User: The target is the mRNA interferase MazF: MKNGVPEIGDVLWIRLEPVIGHEQGGGYPRPVVVLSHEAHNGPTHRVVAVPCTTKARGFSTEIPVSALPKPCVALIDQITTLDWVARRGEYREERVAQGELDAIRRSLKAFLMM

The starting minibinder is: NSEDKFEVVEQIVVTKGSASMILTMYKLNGELTLTISPPGGDLSDEEMEELYEAFYKKVEKFFEENPSEEAKKFKKQYEEIIDFVKNN

Here is the predicted structure of the unmutated complex.
Amino acid sequence: MKNGVPEIGDVLWIRLEPVIGHEQGGGYPRPVVVLSHEAHNGPTHRVVAVPCTTKARGFSTEIPVSALPKPCVALIDQITTLDWVARRGEYREERVAQGELDAIRRSLKAFLMM
Amino acid sequence: NSEDKFEVVEQIVVTKGSASMILTMYKLNGELTLTISPPGGDLSDEEMEELYEAFYKKVEKFFEENPSEEAKKFKKQYEEIIDFVKNN
């Protein structure tokens, strides 16, 4: 978080909507890993992010993240854009480790062939 | 609120064998949001390349054919995801 703006690798707690087939929404905020730069996040009020869950299933699209109160995985098969201002995204001083961020990026490139 | 308004605006799906690549455009309480789900499953490299090529062509064609203000906002979000994945 820099000047109140999310940075790459920050975890935000943000309310999500249900996703068809693999619901990660609900009434409570859920952690998301920010993948977009602050230079984008501030002016647009959006982040590109992947959600996290404690309910790992062992899928190759699940990347471990250790910065959260409980063991979690990032769900790269649910990359999304989110308005972090409108959703009142909360930063709790949690950042993914660099190796975890690198793993998320590598897997996204592989699974999107980029 | 206990009565969030959620609606799927459009879903673009391309399937090859048992693998699907999906783009979902939706609204939650008026907020436009876009999600891309990469394919799962076991495809050959050639089958994966065909799937991705078909998917990205179908998405670009959708935005070319739908120039409404709402579709332009979704297109911007789509481009944000693609640009960050490609360039980082």

All structures and binding effects discussed here are model predictions, not experimental results.

What does the binder mutation P39E do?

Expert: Pro39, on strand 3, has no assignable contacts because the starting design cannot be placed reliably on MazF. With glutamate, the modelled interaction gets stronger, and this candidate becomes the reference, the design that subsequent mutations build on. Glu39 makes no lasting target contact, so contacts do not explain the gain.

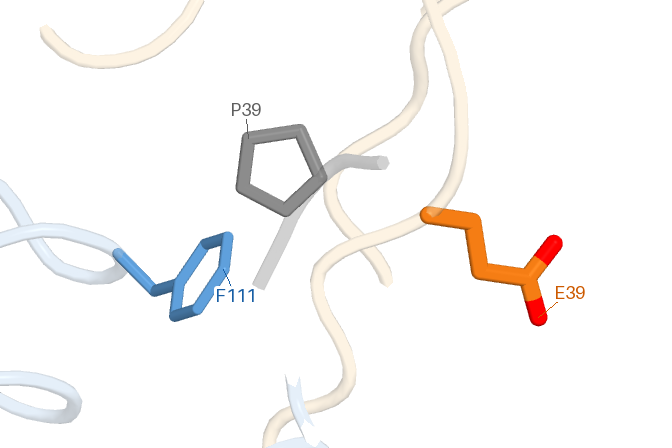
P39E with target Phe111, showing the old side chain in gray, the new one in orange and the target in blue. Throughout, dashed lines are the polar contacts of just the one model drawn; the description keeps to bonds found in a majority of the models.

User: What about I81Y?

Expert: Ile81, on helix 2, rests against target Val48, Ile79, Thr80 and Thr81. Tyrosine brings a large predicted loss, so the reference stays. No dependable binding arrangement emerges, perhaps because the ring is too bulky for this patch.

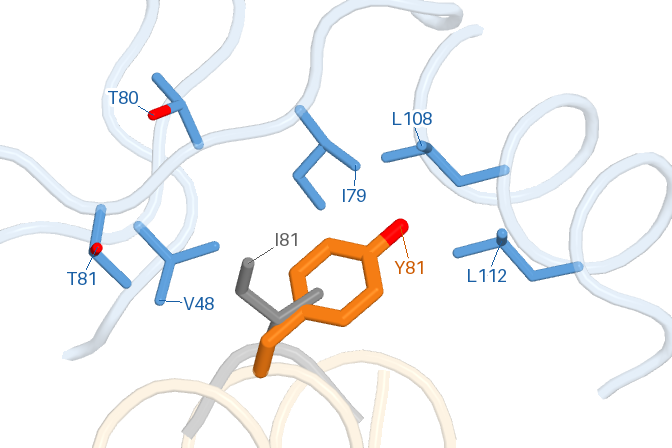
I81Y overlaid on the earlier design's pose, with target Val48, Ile79, Thr80 and Thr81.

User: And I81A?

Expert: This shortens the same isoleucine, which lies against target Val48 and Ile79 through Thr81. The candidate is far inferior by the score and is dropped. Its placement is also uncertain. Alanine probably leaves a gap, suggesting that the patch needs a closely fitting side chain.

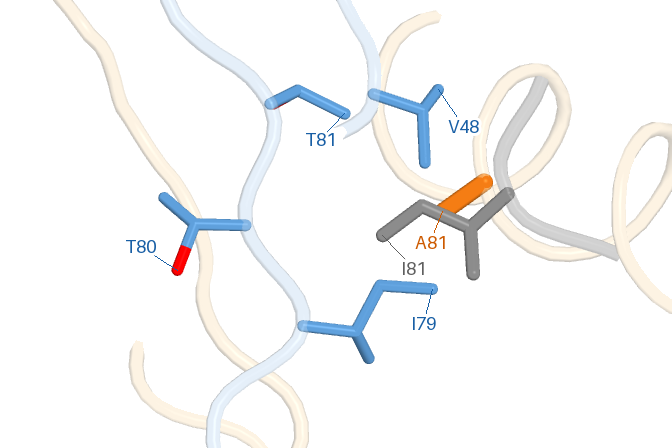
I81A with target Val48, Ile79, Thr80 and Thr81.

User: How does Y52Q fare?

Expert: Tyr52, on helix 1, touches target Phe111 and Met113 and hydrogen-bonds to the Phe111 backbone. The modelled interface improves greatly, making this the reference. Gln52 bonds to the backbone of target Ala110, Phe111 and Met114 and lies against Leu112 through Met114. Binder Met21 now reaches target Leu112, and binder Asp45 and Met48 reach Met114, although contacts with target Thr80 are lost. A slender, flexible amide likely suits these exposed backbone groups better than a rigid ring.

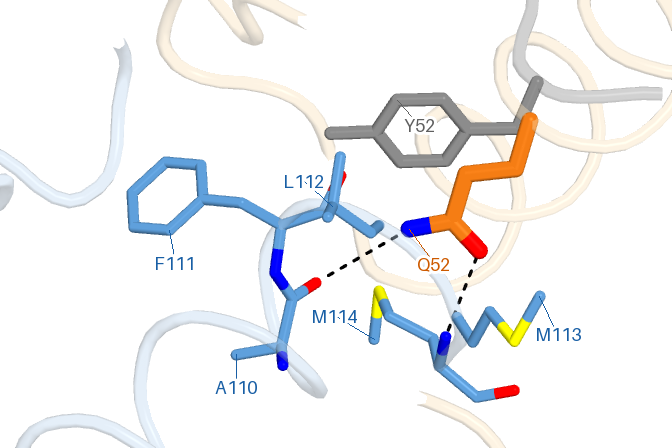
Y52Q with target Ala110 through Met114.

User: What happens with D45E?

Expert: Asp45, on helix 1, leans on target Met114. The predicted effect is neutral, and the reference keeps aspartate. The longer Glu45 has no persistent target contact, which suggests that this one contributes little.

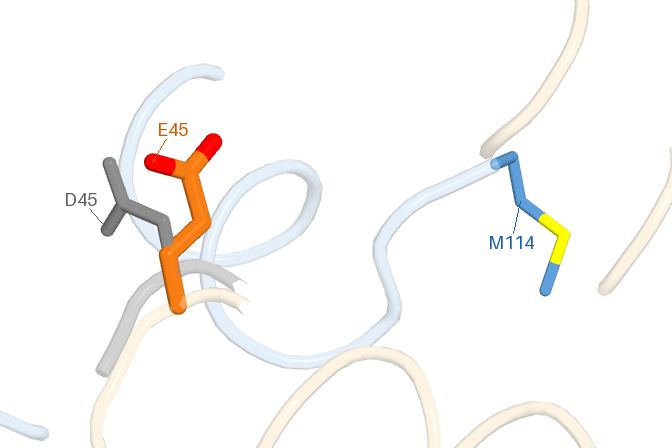
D45E with target Met114.

User: What does T33Y do?

Expert: Thr33, on strand 3, hydrogen-bonds to target Glu17 and Arg87 and sits against Glu17. The modelled interaction gets weaker, so threonine stays. Tyr33 keeps the Arg87 bond and touches target Leu82 and Arg87. Some contacts form elsewhere, but binder Leu34 loses its backbone pairing with target Thr81, so the ring may be displacing the strand.

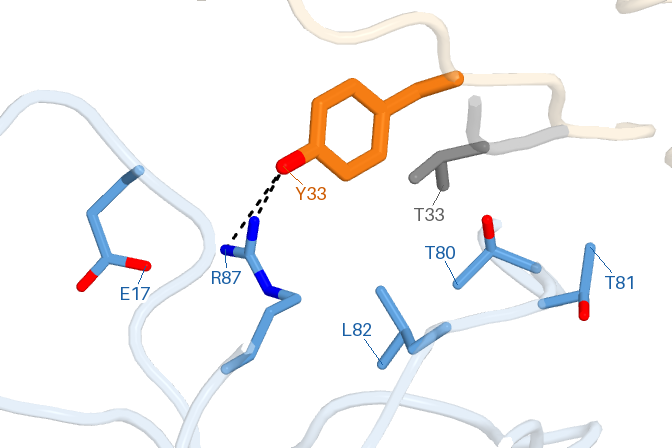
T33Y with target Glu17, Thr81, Leu82 and Arg87.

User: And P38M?

Expert: Pro38, on strand 3, touches target Asp77, Phe111 and Leu112. Methionine gives a predicted gain and joins the reference. Met38 rests on Phe111 and forms a backbone-to-backbone hydrogen bond with Asp77, while binder Ser37 loses its bond there. Binder Leu34 and Thr35 regain contact with target Thr80. Proline lacks a backbone NH, so replacing it plausibly helps strand pairing, while methionine preserves the hydrophobic contact.

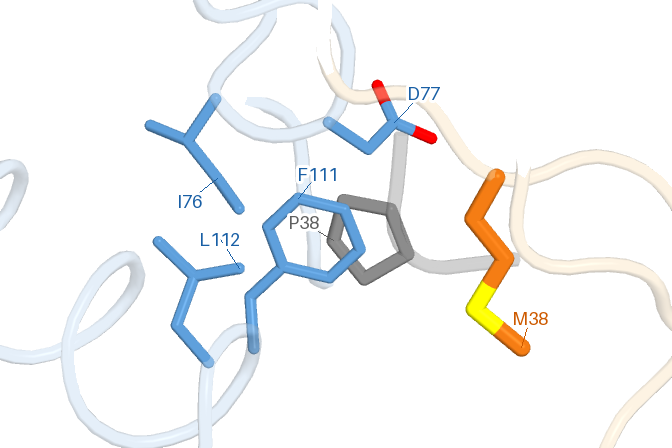
P38M with target Asp77, Phe111 and Leu112.

User: What about F6Y together with I81R?

Expert: Phe6, on strand 1, touches target Glu17 and Pro18, while Ile81 covers the patch around target Val48 and Ile79. The modelled interface deteriorates sharply, and neither mutation is kept. The complex is too uncertain to assign contacts. Burying a charge at position 81 is a likely cause, but the two effects cannot be separated.

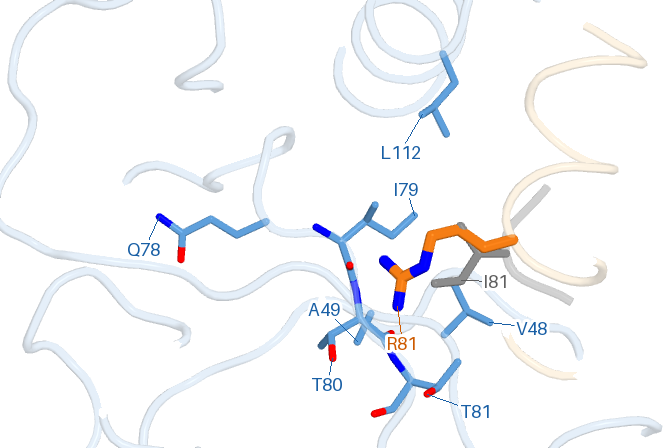
I81R overlaid on the earlier design's pose, with target Val48, Ile79, Thr80 and Thr81.

User: How about T33S with N88S?

Expert: Thr33 now touches target Glu17 and bonds to Arg87, while Asn88, at the binder's tail, only grazes target Arg105 and Lys109. The predicted effect is positive, and both enter the reference. Ser33 keeps the Arg87 bond and adds one to the backbone of target Thr81. Ser88 settles against Arg105, and its backbone bonds to Lys109. Binder Glu80 also gains a hydrogen bond to target His40. Smaller side chains may allow a closer fit, though neither mutation can be credited alone.

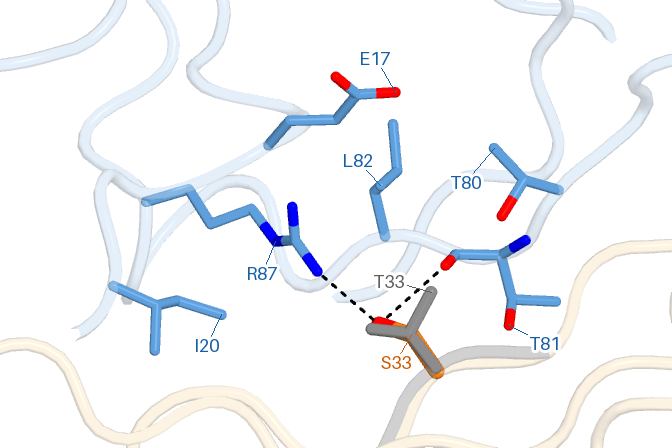
T33S with target Glu17, Thr81 and Arg87.

User: What does E80N change?

Expert: Glu80, on helix 2, touches and hydrogen-bonds to target His40 and forms a salt bridge with Arg46. The candidate is about level by the score, so the reference stands. Asn80 merely rests against His40, while the backbone of binder Leu32 picks up a bond to Arg46. The salt bridge seems dispensable, or the new bond compensates.

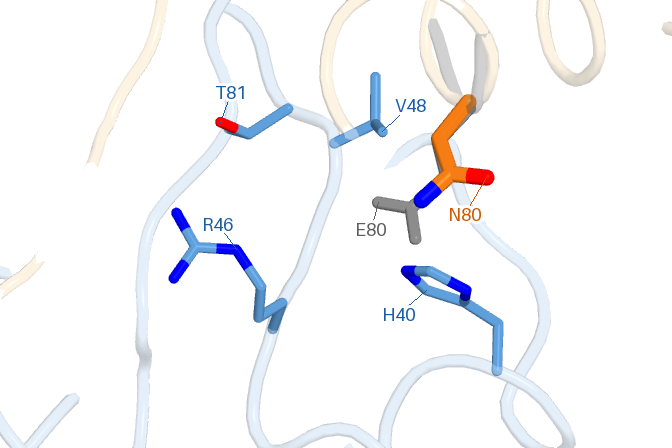
E80N with target His40 and Arg46.

User: And S37K?

Expert: Ser37, on strand 3, lies against target Gln78. Lysine produces a predicted loss and is set aside. It still touches Gln78, but binder Ile36 loses target Leu112 and binder Tyr56 loses target Met113. The long, charged side chain may disturb nearby hydrophobic packing.

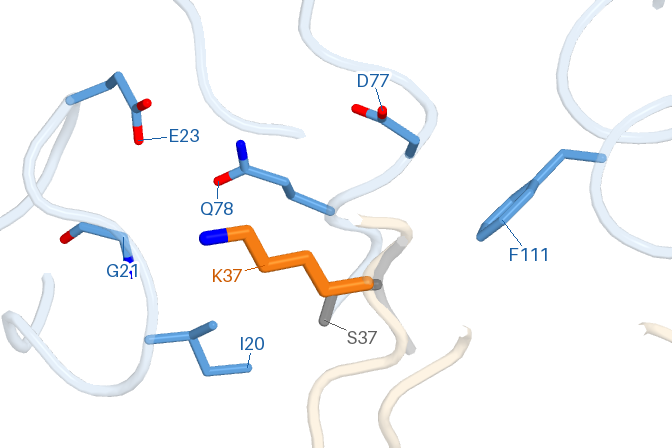
S37K with target Asp77, Gln78 and Phe111.

User: What happens with S2Q plus I36K?

Expert: Ser2, in a loop, has no regular target partner. Ile36, on strand 3, pairs its backbone with target Ile79 and nestles against Phe111 and Leu112. The modelled interaction gets much weaker, leaving the reference unchanged. No reliable placement remains. Lysine in a hydrophobic site is the likelier cause, though it is not tested alone.

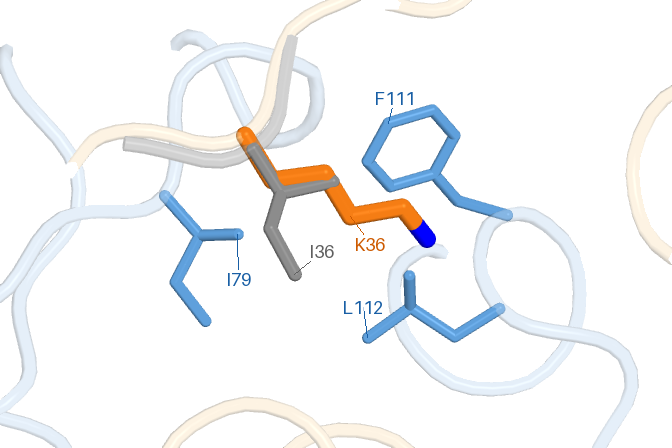
I36K overlaid on the earlier design's pose, with target Ile79, Phe111 and Leu112.

User: How does V85I fare?

Expert: Val85, on helix 2, contacts target Leu108, Lys109, Leu112 and Met114. The modelled interaction is essentially unchanged, so valine stays. Ile85 keeps those partners and also reaches target Ile79, while binder Glu80 loses its bond to target His40. The site apparently tolerates an extra carbon without benefiting from it.

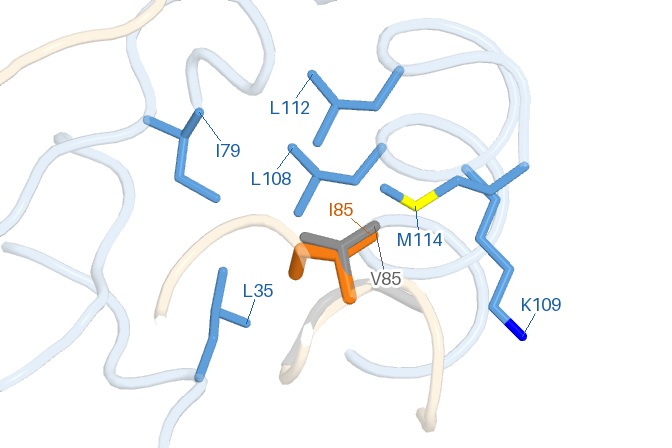
V85I with target Ile79, Leu108, Lys109, Leu112 and Met114.

User: What about M38D?

Expert: Met38 pairs with the backbone of target Asp77 and touches Phe111. The predicted effect is strongly negative, and methionine remains. The candidate has no trustworthy position on the target. Aspartate still offers a backbone NH, but it probably repels Asp77 and is a poor partner for the Phe111 ring.

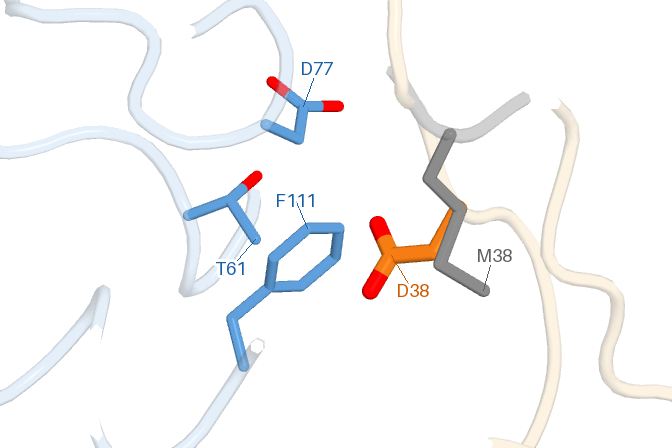
M38D with target Thr61, Asp77 and Phe111.

User: And E80H?

Expert: Glu80 hydrogen-bonds to target His40 and pairs its charge with Arg46. This candidate is inferior by the score and is not carried forward. His80 still bonds to His40 and touches target Val48, while binder Phe84 shifts from target His40 to Leu35. The salt bridge disappears, but asparagine loses it without penalty, so crowding by the ring is a more plausible explanation.

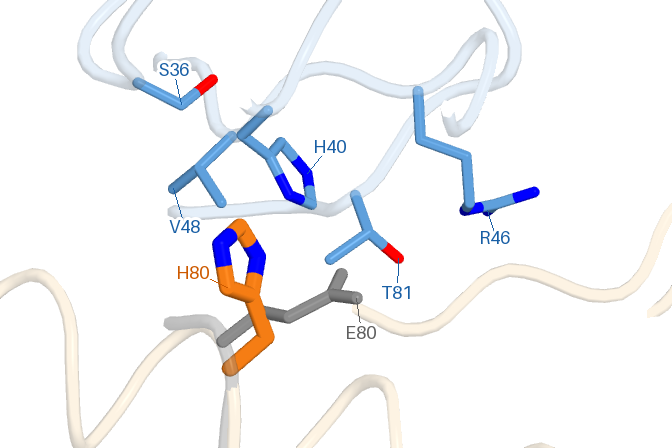
E80H with target His40, Arg46 and Val48.

User: What does Y56W do?

Expert: Tyr56, on helix 1, lies against target Leu112 and Met113 and hydrogen-bonds to the Leu112 backbone. The modelled interface deteriorates, so the reference keeps tyrosine. Trp56 touches only Leu112, without the bond. Both the hydroxyl and the smaller ring probably help tyrosine fit here.

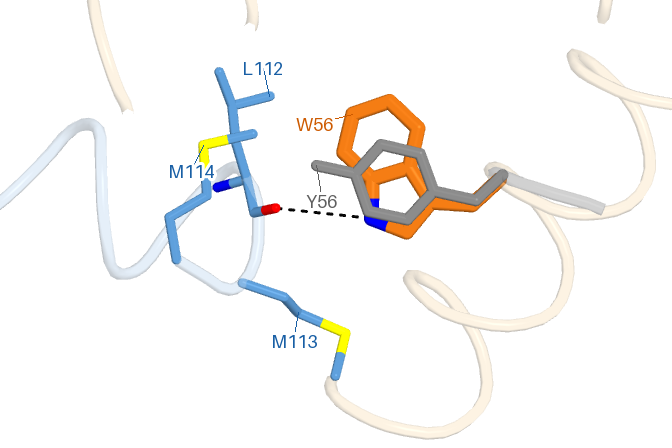
Y56W with target Leu112, Met113 and Met114.

User: Which design is best overall, and what does MazF want from a binder?

Expert: The best carries P39E, Y52Q, P38M, T33S and N88S. It shows a large predicted gain over the start and has a confidently modelled interface: NSEDKFEVVEQIVVTKGSASMILTMYKLNGELSLTISMEGGDLSDEEMEELQEAFYKKVEKFFEENPSEEAKKFKKQYEEIIDFVKNS

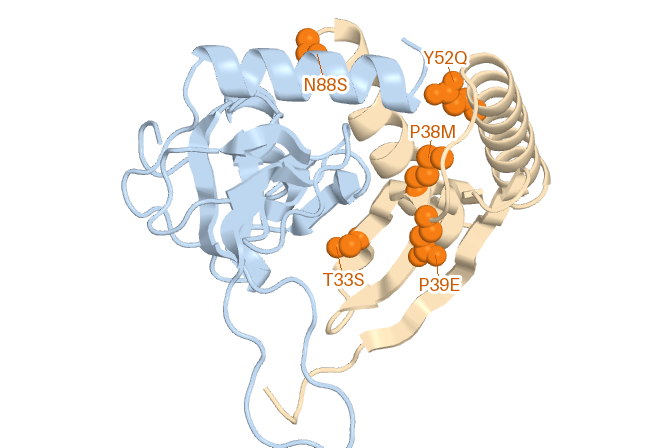
The final complex, with the target pale blue, the binder pale orange and side chains that differ from the start as orange spheres.

The predictions favor a binder strand whose Leu34, Ile36 and Met38 pair with the backbone of target Thr81, Ile79 and Asp77. They favor hydrophobic side chains at binder positions 36 and 38 against target Phe111, isoleucine at 81 against target Val48 and Ile79, and valine or isoleucine at 85 near target Leu108 and Leu112.

Binder Gln52 and Tyr56 supply hydrogen bonds to the target's C-terminal backbone. Serines at binder positions 33 and 88 are favored as a pair, glutamate is preferred to proline at 39, and either glutamate or asparagine suits 80.

The predictions argue against alanine or tyrosine at binder position 81, aspartate at 38, and probably positive charge at 36 or 81. They also disfavor tyrosine at 33, lysine at 37, tryptophan at 56 and histidine at 80.